# Minibinder replacements against the DUF6794 domain-containing protein

The target is the DUF6794 domain-containing protein from Pseudomonadota.

Target sequence: MKKTLLLALIISTAASAQDEQNLGPDKWPTTVEATVADILASLSAEDKEMLRKNKKDELIMYHHGWGTGIRNYYGLWRGNEKLIESACGKGCHPDEASMVIIKAVWSSLQHEG

Starting minibinder, 66 residues: GKKMTKKEFKMYFNNLKLALNLVKRIIKSKKDMEKAIDKTVEKKLKEYGKEDQEKMKKELKKALLQ

The predicted pose of the binder on its target:
Amino acid sequence: MKKTLLLALIISTAASAQDEQNLGPDKWPTTVEATVADILASLSAEDKEMLRKNKKDELIMYHHGWGTGIRNYYGLWRGNEKLIESACGKGCHPDEASMVIIKAVWSSLQHEG
Amino acid sequence: GKKMTKKEFKMYFNNLKLALNLVKRIIKSKKDMEKAIDKTVEKKLKEYGKEDQEKMKKELKKALLQ
């Protein structure tokens, strides 16, 4: 479905959407605190309650799923070095950084009550 | 493929739902989101049998696309 009219419309709207959506590097939070706030704002009440019930030593179970999502969404593989550094120091692995973020979200949910 | 326990199913479901909610913030088309769910399940649950994968796809689509 790559017709000339659709392509022309996509180019026009892509330029606008690119300013808002593809400014990912300019839109990524660069601190753990900002990332946690962004995540908490997007979590449903149901998901918050599920996470609140987890024990701290169970959070590693999120590494392969939610952690992958966080690493991709917040650009940990795509040059968000400021967020990496905020989480666990310069040159820290995205895997460790995402686990720091997950633990920080969990910790925040423990104190919302 | 390997058979999923009830506990494993719940753990993967919760994990993948959280991950896919982030993807949902980027992907606006329902059709494209369905494809993203399918691909994520196939990738993450590759070692599990097709019946378990199809059940997971169904449950995630129900939770994320309503």
């Amino acid at each position: 479905m790559k017709k000339t009219l659709l392509l022309a419309l996509i180019i026009s709207t892509a330029a606008s959407a690119q300013d808002e959506q593809n400014l990912g590097p300019d839109k990524w939070p660069t601190t753990v605190e900002a990332t946690v706030a962004d995540i908490l704002a997007s979590l449903s009440a149901e998901d918050k309650e599920m996470l609140r019930k987890n024990k701290k030593d169970e959070l590693i179970m999120y590494h392969h799923g939610w952690g992958t999502g966080i690493r991709n969404y917040y650009g940990l593989w795509r040059g968000n070095e400021k967020l990496i550094e905020s989480a666990c120091g310069k040159g820290c692995h995205p895997d460790e950084a995402s686990m720091v973020i997950i633990k920080a979200v969990w910790s925040s949910l423990q104190h919302e009550g | 493929g390997k058979k999923m326990t009830k506990k494993e199913f719940k753990m993967y479901f919760n994990n993948l739902k959280l991950a896919l909610n982030l993807v949902k913030r980027i992907i606006k088309s329902k059709k494209d989101m369905e494809k993203a769910i399918d691909k994520t399940v196939e990738k993450k649950l590759k070692e599990y049998g097709k019946e378990d994968q199809e059940k997971m796809k169904k449950e995630l689509k129900k939770a994320l696309l309503q």

Everything below, structures and outcomes alike, was computed; no assay has tested whether any of these designs binds.

## 1. N14D + N15I

In silico, N14D + N15I should lower affinity for the target, and by a large margin. Both positions sit on the binder's first helix. Asn15's side chain had hydrogen-bonded to the backbone of target Met61 and Trp66; Ile15 packed against Met61, Tyr62 and Gly65 but could not replace those bonds. Asp14 kept Asn14's contact with target Met50. The lost polar contacts may explain the drop, though the pose also shifted and the two replacements were not separated. The starting design remained the running best.

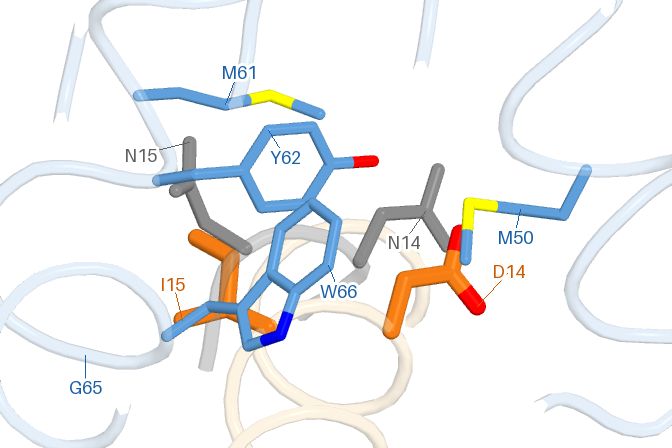
Close-up of N14D and N15I, with the old side chains in gray, the new ones orange and target residues Met50, Met61, Tyr62, Gly65 and Trp66 in blue. Here and below, any dashes link polar atoms that lie close in one sampled model; the text goes by what most predictions agree on, which may be fewer bonds.

## 2. A19R + N21K

A19R + N21K appears beneficial to binding, a plain predicted gain. Both residues are on helix 1, where Ala19 and Asn21 had made only marginal contact with the target. Arg19 packed against target Gly65 and Thr68, while Lys21 formed a salt bridge with target Asp47. A positive charge facing an acidic residue is a sensible reason for improvement, but the pair was tested together and the pose moved. This design became the running best.

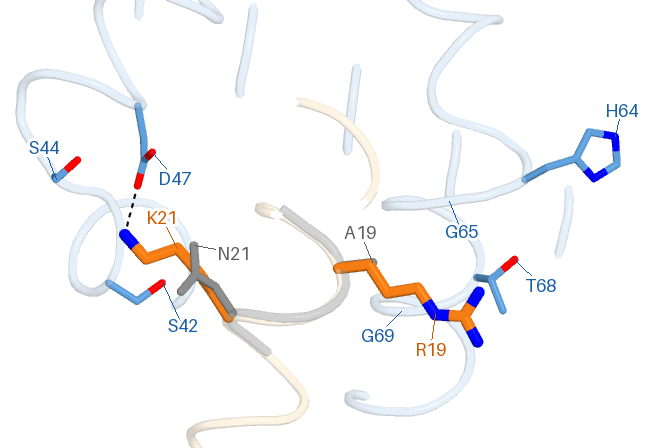
Close-up of A19R and N21K, with target residues Ser42, Ser44, Asp47, His64, Gly65, Thr68 and Gly69.

## 3. N15I + L22M

Here's my read on N15I + L22M: probably a loss in affinity, and a large one. Ile15 again gave up the side-chain hydrogen bonds to the backbone of target Met61 and Trp66, keeping only packing on Met61 and Tyr62. Further along helix 1, Met22 exchanged Leu22's contact with target Ile70 for contacts with Trp66 and Tyr74, and stayed on Gly69 and Tyr73. Since position 22 remained well packed, the lost polar contacts at 15 are the likelier problem, though not an isolated one. The running best did not change.

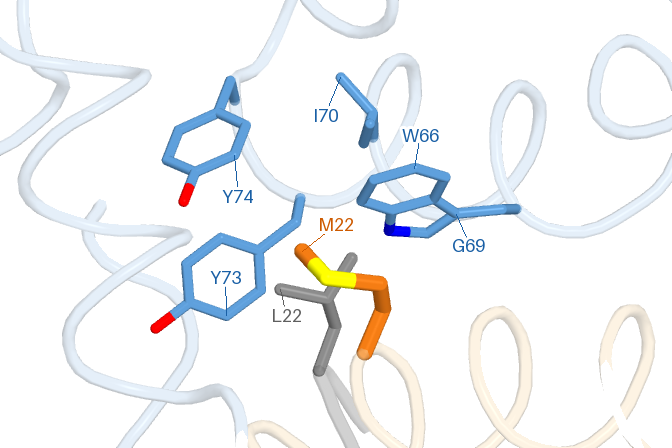
Close-up of L22M, with target residues Trp66, Gly69, Ile70, Tyr73 and Tyr74.

## 4. L18H + K28Y

Probably, L18H + K28Y leaves the binder binding the target much less tightly. Leu18, on helix 1, had packed against target Asp47, Met50, Tyr62 and Trp66; His18 held no lasting contact. Position 28, in a loop, touched nothing on the target before or after. The pose shifted, bringing binder Ile26 against target Ile10 and binder Asp32 against target Lys3. A more polar side chain probably suits this largely hydrophobic patch poorly. The running best stood.

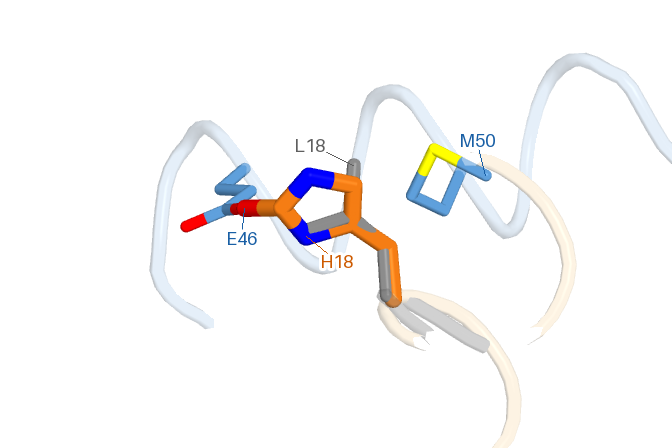
Close-up of L18H, with the old binder laid onto the new pose and target residues Glu46 and Met50.

## 5. K17S + I27V

The K17S + I27V variant looks like neither a better nor a worse binder than the running best, as far as the prediction goes. Lys17 on helix 1 had a salt bridge with target Asp47, and Ser17 made no lasting contact. Loop residue 27 was away from the target in both versions. Arg19 picked up a side-chain hydrogen bond to the backbone of target His64. Lys21 also pairs with Asp47, so the charge on Lys17 may be partly redundant. The replacements were not carried forward.

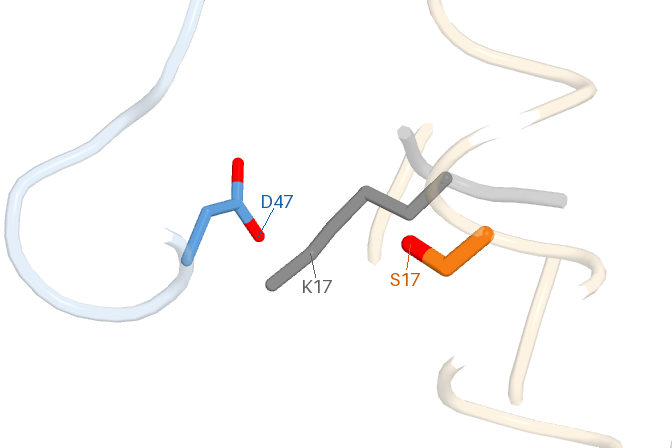
Close-up of K17S, with target residue Asp47.

## 6. K17I + R19K

In silico, K17I + R19K should not alter affinity for the target appreciably. Ile17 lost the salt bridge with target Asp47 and merely grazed Asp47 and Met50. Lys19 still packed against target Gly65 but no longer against Thr68. Lysine keeps arginine's positive charge, which may be why the shorter reach cost little; Lys21 could again have covered for residue 17. The running best kept Lys17 and Arg19.

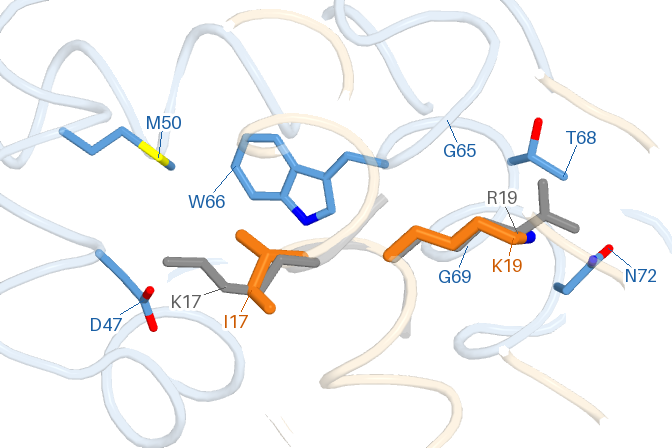
Close-up of K17I and R19K, with target residues Asp47, Met50, Gly65, Trp66, Thr68, Gly69 and Asn72.

## 7. N15V + I27R

N15V + I27R appears strongly detrimental to binding. The variant's predicted placement was too uncertain to say what Val15 or Arg27 would touch. What was at stake is clearer: Asn15's side-chain hydrogen bonds to the backbone of target Met61 and Trp66, plus packing on Tyr62. Valine cannot make those side-chain bonds, a plausible cause of the loss. Ile27 had no lasting contact to lose, but Arg27 could still have contributed. The running best was retained.

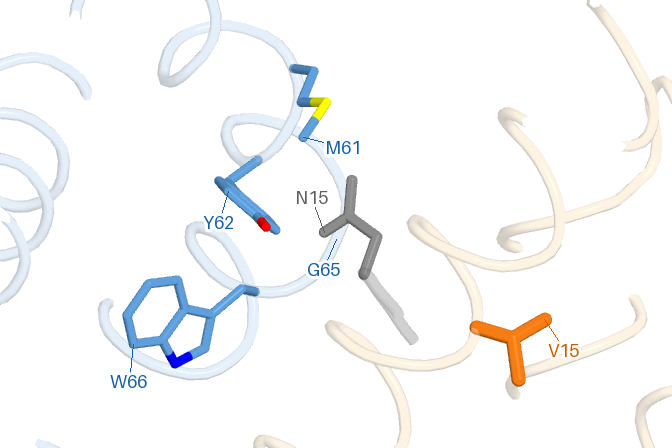
Close-up of N15V, with the variant laid onto the earlier design's pose and target residues Met61, Tyr62, Gly65 and Trp66.

## 8. M11V + L22Y

Here's my read on M11V + L22Y: probably a loss in affinity, plain rather than large. Val11, near the start of helix 1, kept Met11's packing on target Met61. Tyr22 retained Leu22's contacts with target Gly69, Ile70 and Tyr73, then added packing on Trp66 and Tyr74 and a hydrogen bond to Trp66. Asn15 also gained contact with Gly65. On contacts alone this should have helped, so they don't explain the result. The running best stayed as it was.

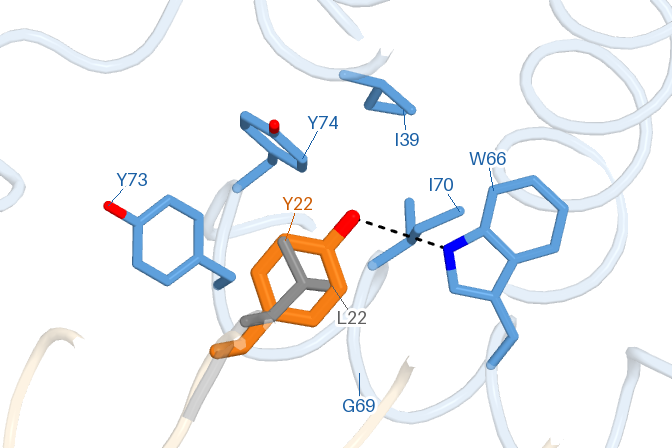
Close-up of L22Y, with target residues Ile39, Trp66, Gly69, Ile70, Tyr73 and Tyr74.

## 9. N15I + R25Y

Probably, N15I + R25Y leaves the binder binding the target far less tightly. Arg25, toward the end of helix 1, had formed a salt bridge with target Asp38, along with a hydrogen bond and packing on Tyr73. Asn15 held the backbone of target Met61 and Trp66. The variant's pose was not predicted reliably, so its new contacts are unknown. Neither Ile nor Tyr carries the charge or side-chain amide it replaced, but the share of the loss due to each is unresolved. Neither was kept.

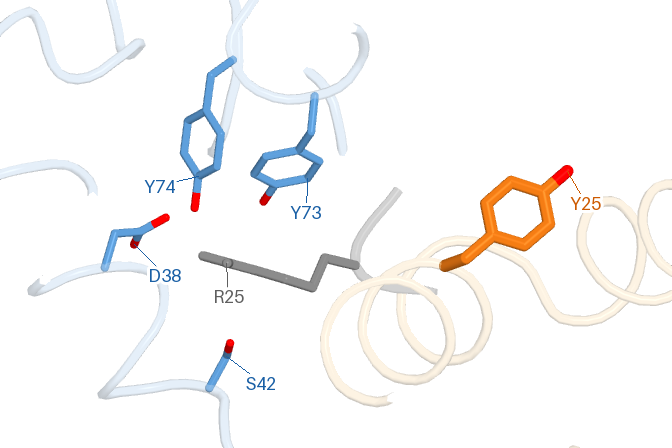
Close-up of R25Y, with the variant laid onto the earlier design's pose and target residues Asp38, Ser42, Tyr73 and Tyr74.

## 10. R19I + K44Q

The R19I + K44Q variant looks like a much worse binder than the running best, by prediction. Ile19 stayed on target Gly65 and swapped Thr68 for Trp66. On helix 2, Lys44's side chain had hydrogen-bonded to the backbone of target His64; Gln44 only skimmed His64 and Gly65. Asn15 gained packing on Gly65 and Val23 on Gln21, while Leu18 lost Asp47. Removing the positive charge at 19 may have hurt, but the change at 44 clouds that inference. The running best remained in place.

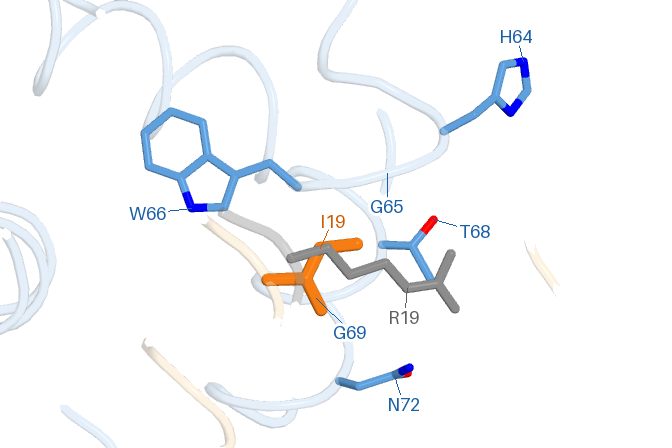
Close-up of R19I, with target residues His64, Gly65, Trp66, Thr68, Gly69 and Asn72.

## 11. N14M + L18M

In silico, N14M + L18M should not alter affinity for the target to any real extent. Met14 kept target Met50 and added Asp47, Leu51 and Tyr62. Met18 held on to Trp66 and reached Leu43, but gave up Asp47, Met50 and Tyr62. Arg25 also gained a side-chain hydrogen bond to the backbone of Asp38. Methionine is hydrophobic like leucine, so the patch around residue 18 may tolerate the exchange. The running best was unchanged.

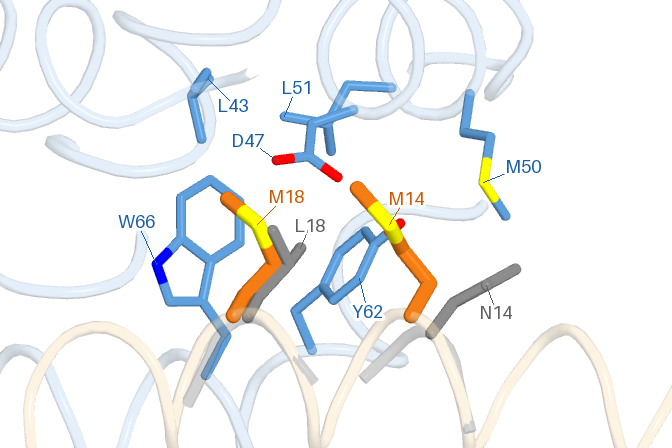
Close-up of N14M and L18M, with target residues Leu43, Asp47, Met50, Leu51, Tyr62 and Trp66.

## 12. K7E + N15D

K7E + N15D appears beneficial to binding, another plain predicted gain. Position 7 on helix 1 had no lasting target contact with either side chain. Asp15 kept packing on target Tyr62, added Gly65, and hydrogen-bonded through its side chain to the backbone of Gly65 and Trp66, in place of Asn15's bonds to Met61 and Trp66. Elsewhere, Leu22 gained Tyr74 and Leu18 lost Asp47. A polar side chain that still bonds to the target backbone probably suits this spot, though K7E was not tested separately. Both replacements joined the running best.

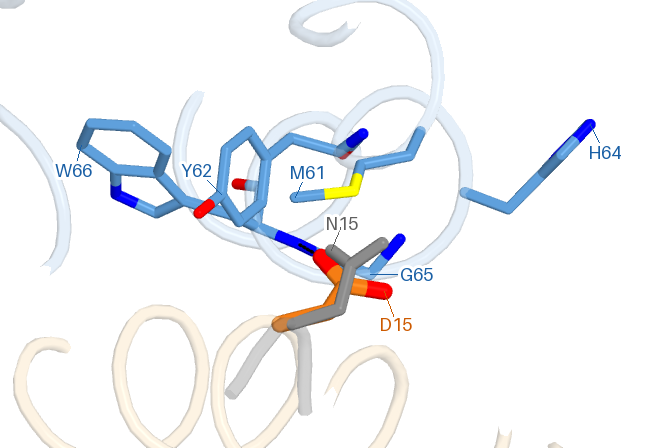
Close-up of N15D, with target residues Met61, Tyr62, His64, Gly65 and Trp66.

## 13. L18V + K21R

Here's my read on L18V + K21R: probably no real difference in affinity. Val18 stayed on target Tyr62 and Trp66, exchanging Met50 for Leu43 and Asp47. Arg21 preserved Lys21's salt bridge with target Asp47 while packing on Ser42. Both replacements conserve the basic character of what was there, hydrophobic at 18 and positive at 21, which plausibly explains the flat result. The running best kept Leu18 and Lys21.

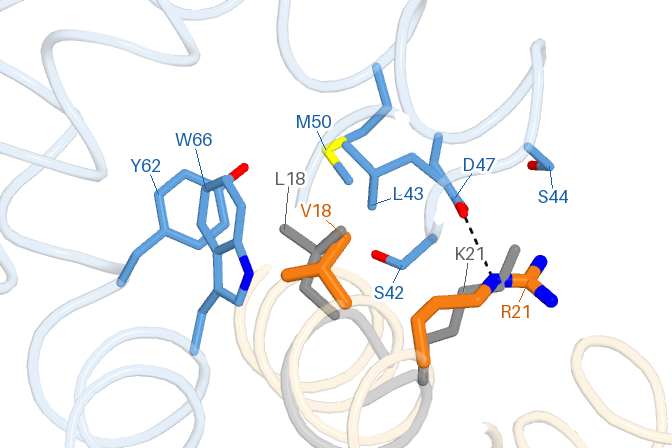
Close-up of L18V and K21R, with target residues Ser42, Leu43, Ser44, Asp47, Met50, Tyr62 and Trp66.

## 14. I26N + K44N

Probably, I26N + K44N leaves the binder binding the target more tightly, a plain gain. Ile26 on helix 1 had packed against target Gln21, Asn22 and Tyr73. Asn26 still packed on Gln21, and its side chain hydrogen-bonded to Gln21's backbone and to Tyr73. On helix 2, Asn44 lost Lys44's hydrogen bond to the backbone of His64 and barely met that residue. The new polar contacts at 26 may outweigh that loss, but the pair was not split. This design became the running best.

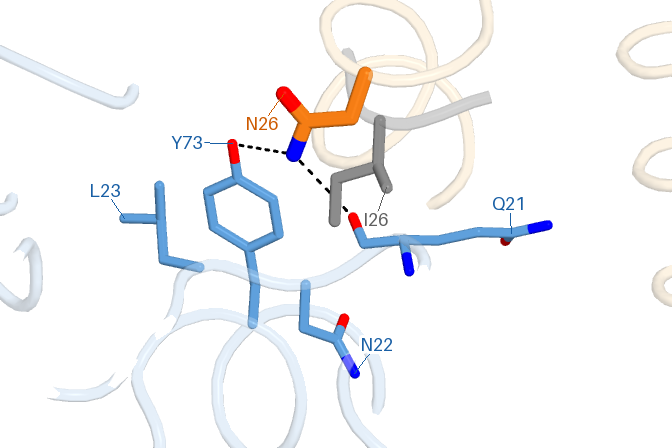
Close-up of I26N, with target residues Gln21, Asn22, Leu23 and Tyr73.

## 15. D15A + L22Y

The D15A + L22Y variant looks like a far worse binder than the running best, again by prediction. Ala15 kept only the packing on target Tyr62, losing Gly65 and the side-chain hydrogen bonds to the backbone of Gly65 and Trp66. Tyr22 added target Glu20 and Trp66 to Leu22's packing, but the backbone hydrogen bond from residue 22 to Tyr73 disappeared. The pose shifted, and Val23 lost Gln21 and Tyr73. Losing the polar group at 15 is a likely contributor, not a proven sole cause. The running best held.

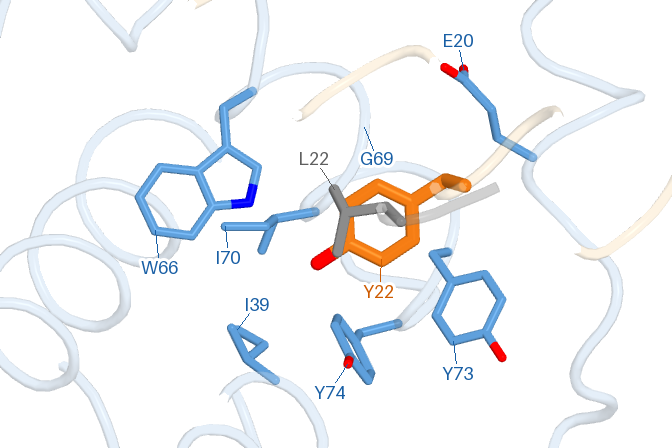
Close-up of L22Y, with target residues Glu20, Ile39, Trp66, Gly69, Ile70, Tyr73 and Tyr74.

## 16. V23A + N44D

In silico, V23A + N44D should lower affinity for the target, a plain loss. Val23 on helix 1 had packed against target Gln21 and Tyr73; the smaller Ala23 only brushed Asp19. Asp44 lost even the faint contact Asn44 had with His64. Leu18 also came away from Leu43, and Asn26 lost its bond to Gln21's backbone. Less hydrophobic bulk at 23 may be part of the reason. The running best was not replaced.

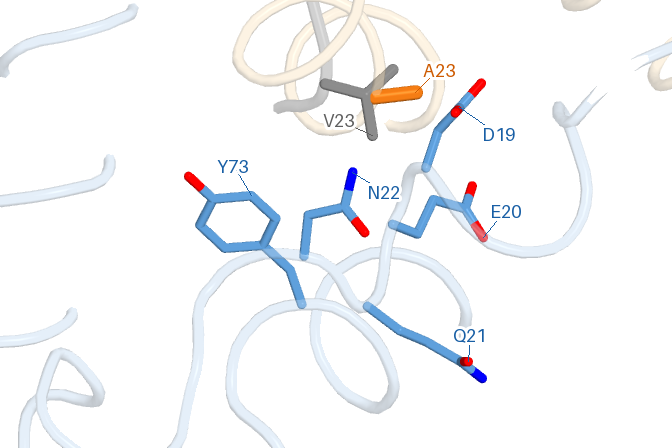
Close-up of V23A, with target residues Asp19, Glu20, Gln21, Asn22 and Tyr73.

## 17. N14I + D15L

N14I + D15L appears strongly detrimental to binding. Ile14 kept Asn14's packing on target Met50. Leu15 stayed on Tyr62 but lost Gly65 and Asp15's side-chain hydrogen bonds to the backbone of Gly65 and Trp66. Met11 also lost Met61, and Leu18 exchanged Leu43 and Met50 for Asp47. The missing polar contacts at 15 are again a reasonable suspect, with N14I as a possible accomplice. The running best stayed put.

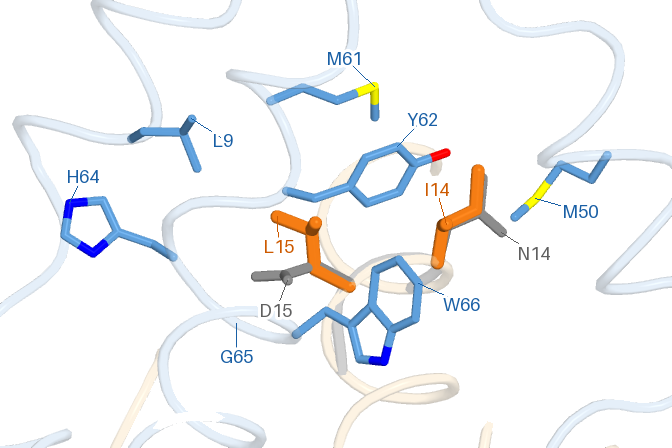
Close-up of N14I and D15L, with the old binder laid onto the new pose and target residues Leu9, Met50, Met61, Tyr62, His64, Gly65 and Trp66.

## The overall best

The best design was the one from I26N + K44N, which also carried A19R, N21K, K7E and N15D. It was predicted to bind far better than the starting design.

Final sequence: GKKMTKEEFKMYFNDLKLRLKLVKRNIKSKKDMEKAIDKTVEKNLKEYGKEDQEKMKKELKKALLQ

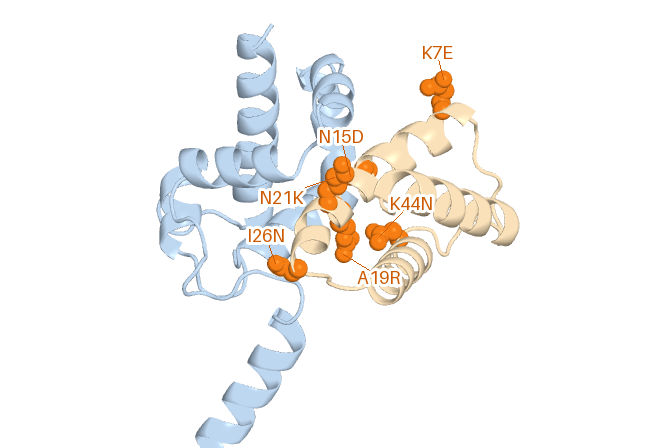
The whole final complex, with the target pale blue, the binder pale orange and the side chains that differ from the start shown as orange spheres.

## What this target wants from a binder

The predictions favor a first helix that mixes hydrophobic packing with well-placed polar groups. Position 15 carries the most consistent lesson: it wants a side chain that can hydrogen-bond to the target backbone around Trp66. Asp was in a winning pair, while Ile, Val, Ala and Leu all appeared in large predicted losses, always with a companion replacement.

Position 18 wants a hydrophobic side chain against target Tyr62 and Trp66. Leu, Met and Val looked interchangeable in their pairs; His did not. Leu is the safer choice at 22, since both Tyr pairs and the Met pair fell behind, even where contacts increased. Val at 23 is worth keeping over Ala, with some doubt because N44D came along.

Positive charge suits positions 19 and 21, with Lys21 or Arg21 facing target Asp47. Lys17 looks more expendable while residue 21 covers that same acid. Arg25 pairs with target Asp38 and is sensible to keep, although its only replacement came with N15I. Asn26 offers polar contacts to Gln21 and Tyr73, and position 44 seems able to give up its lysine in that context.

Above all, avoid trading the polar group at 15 for grease, and don't count extra contacts as proof of a better binder.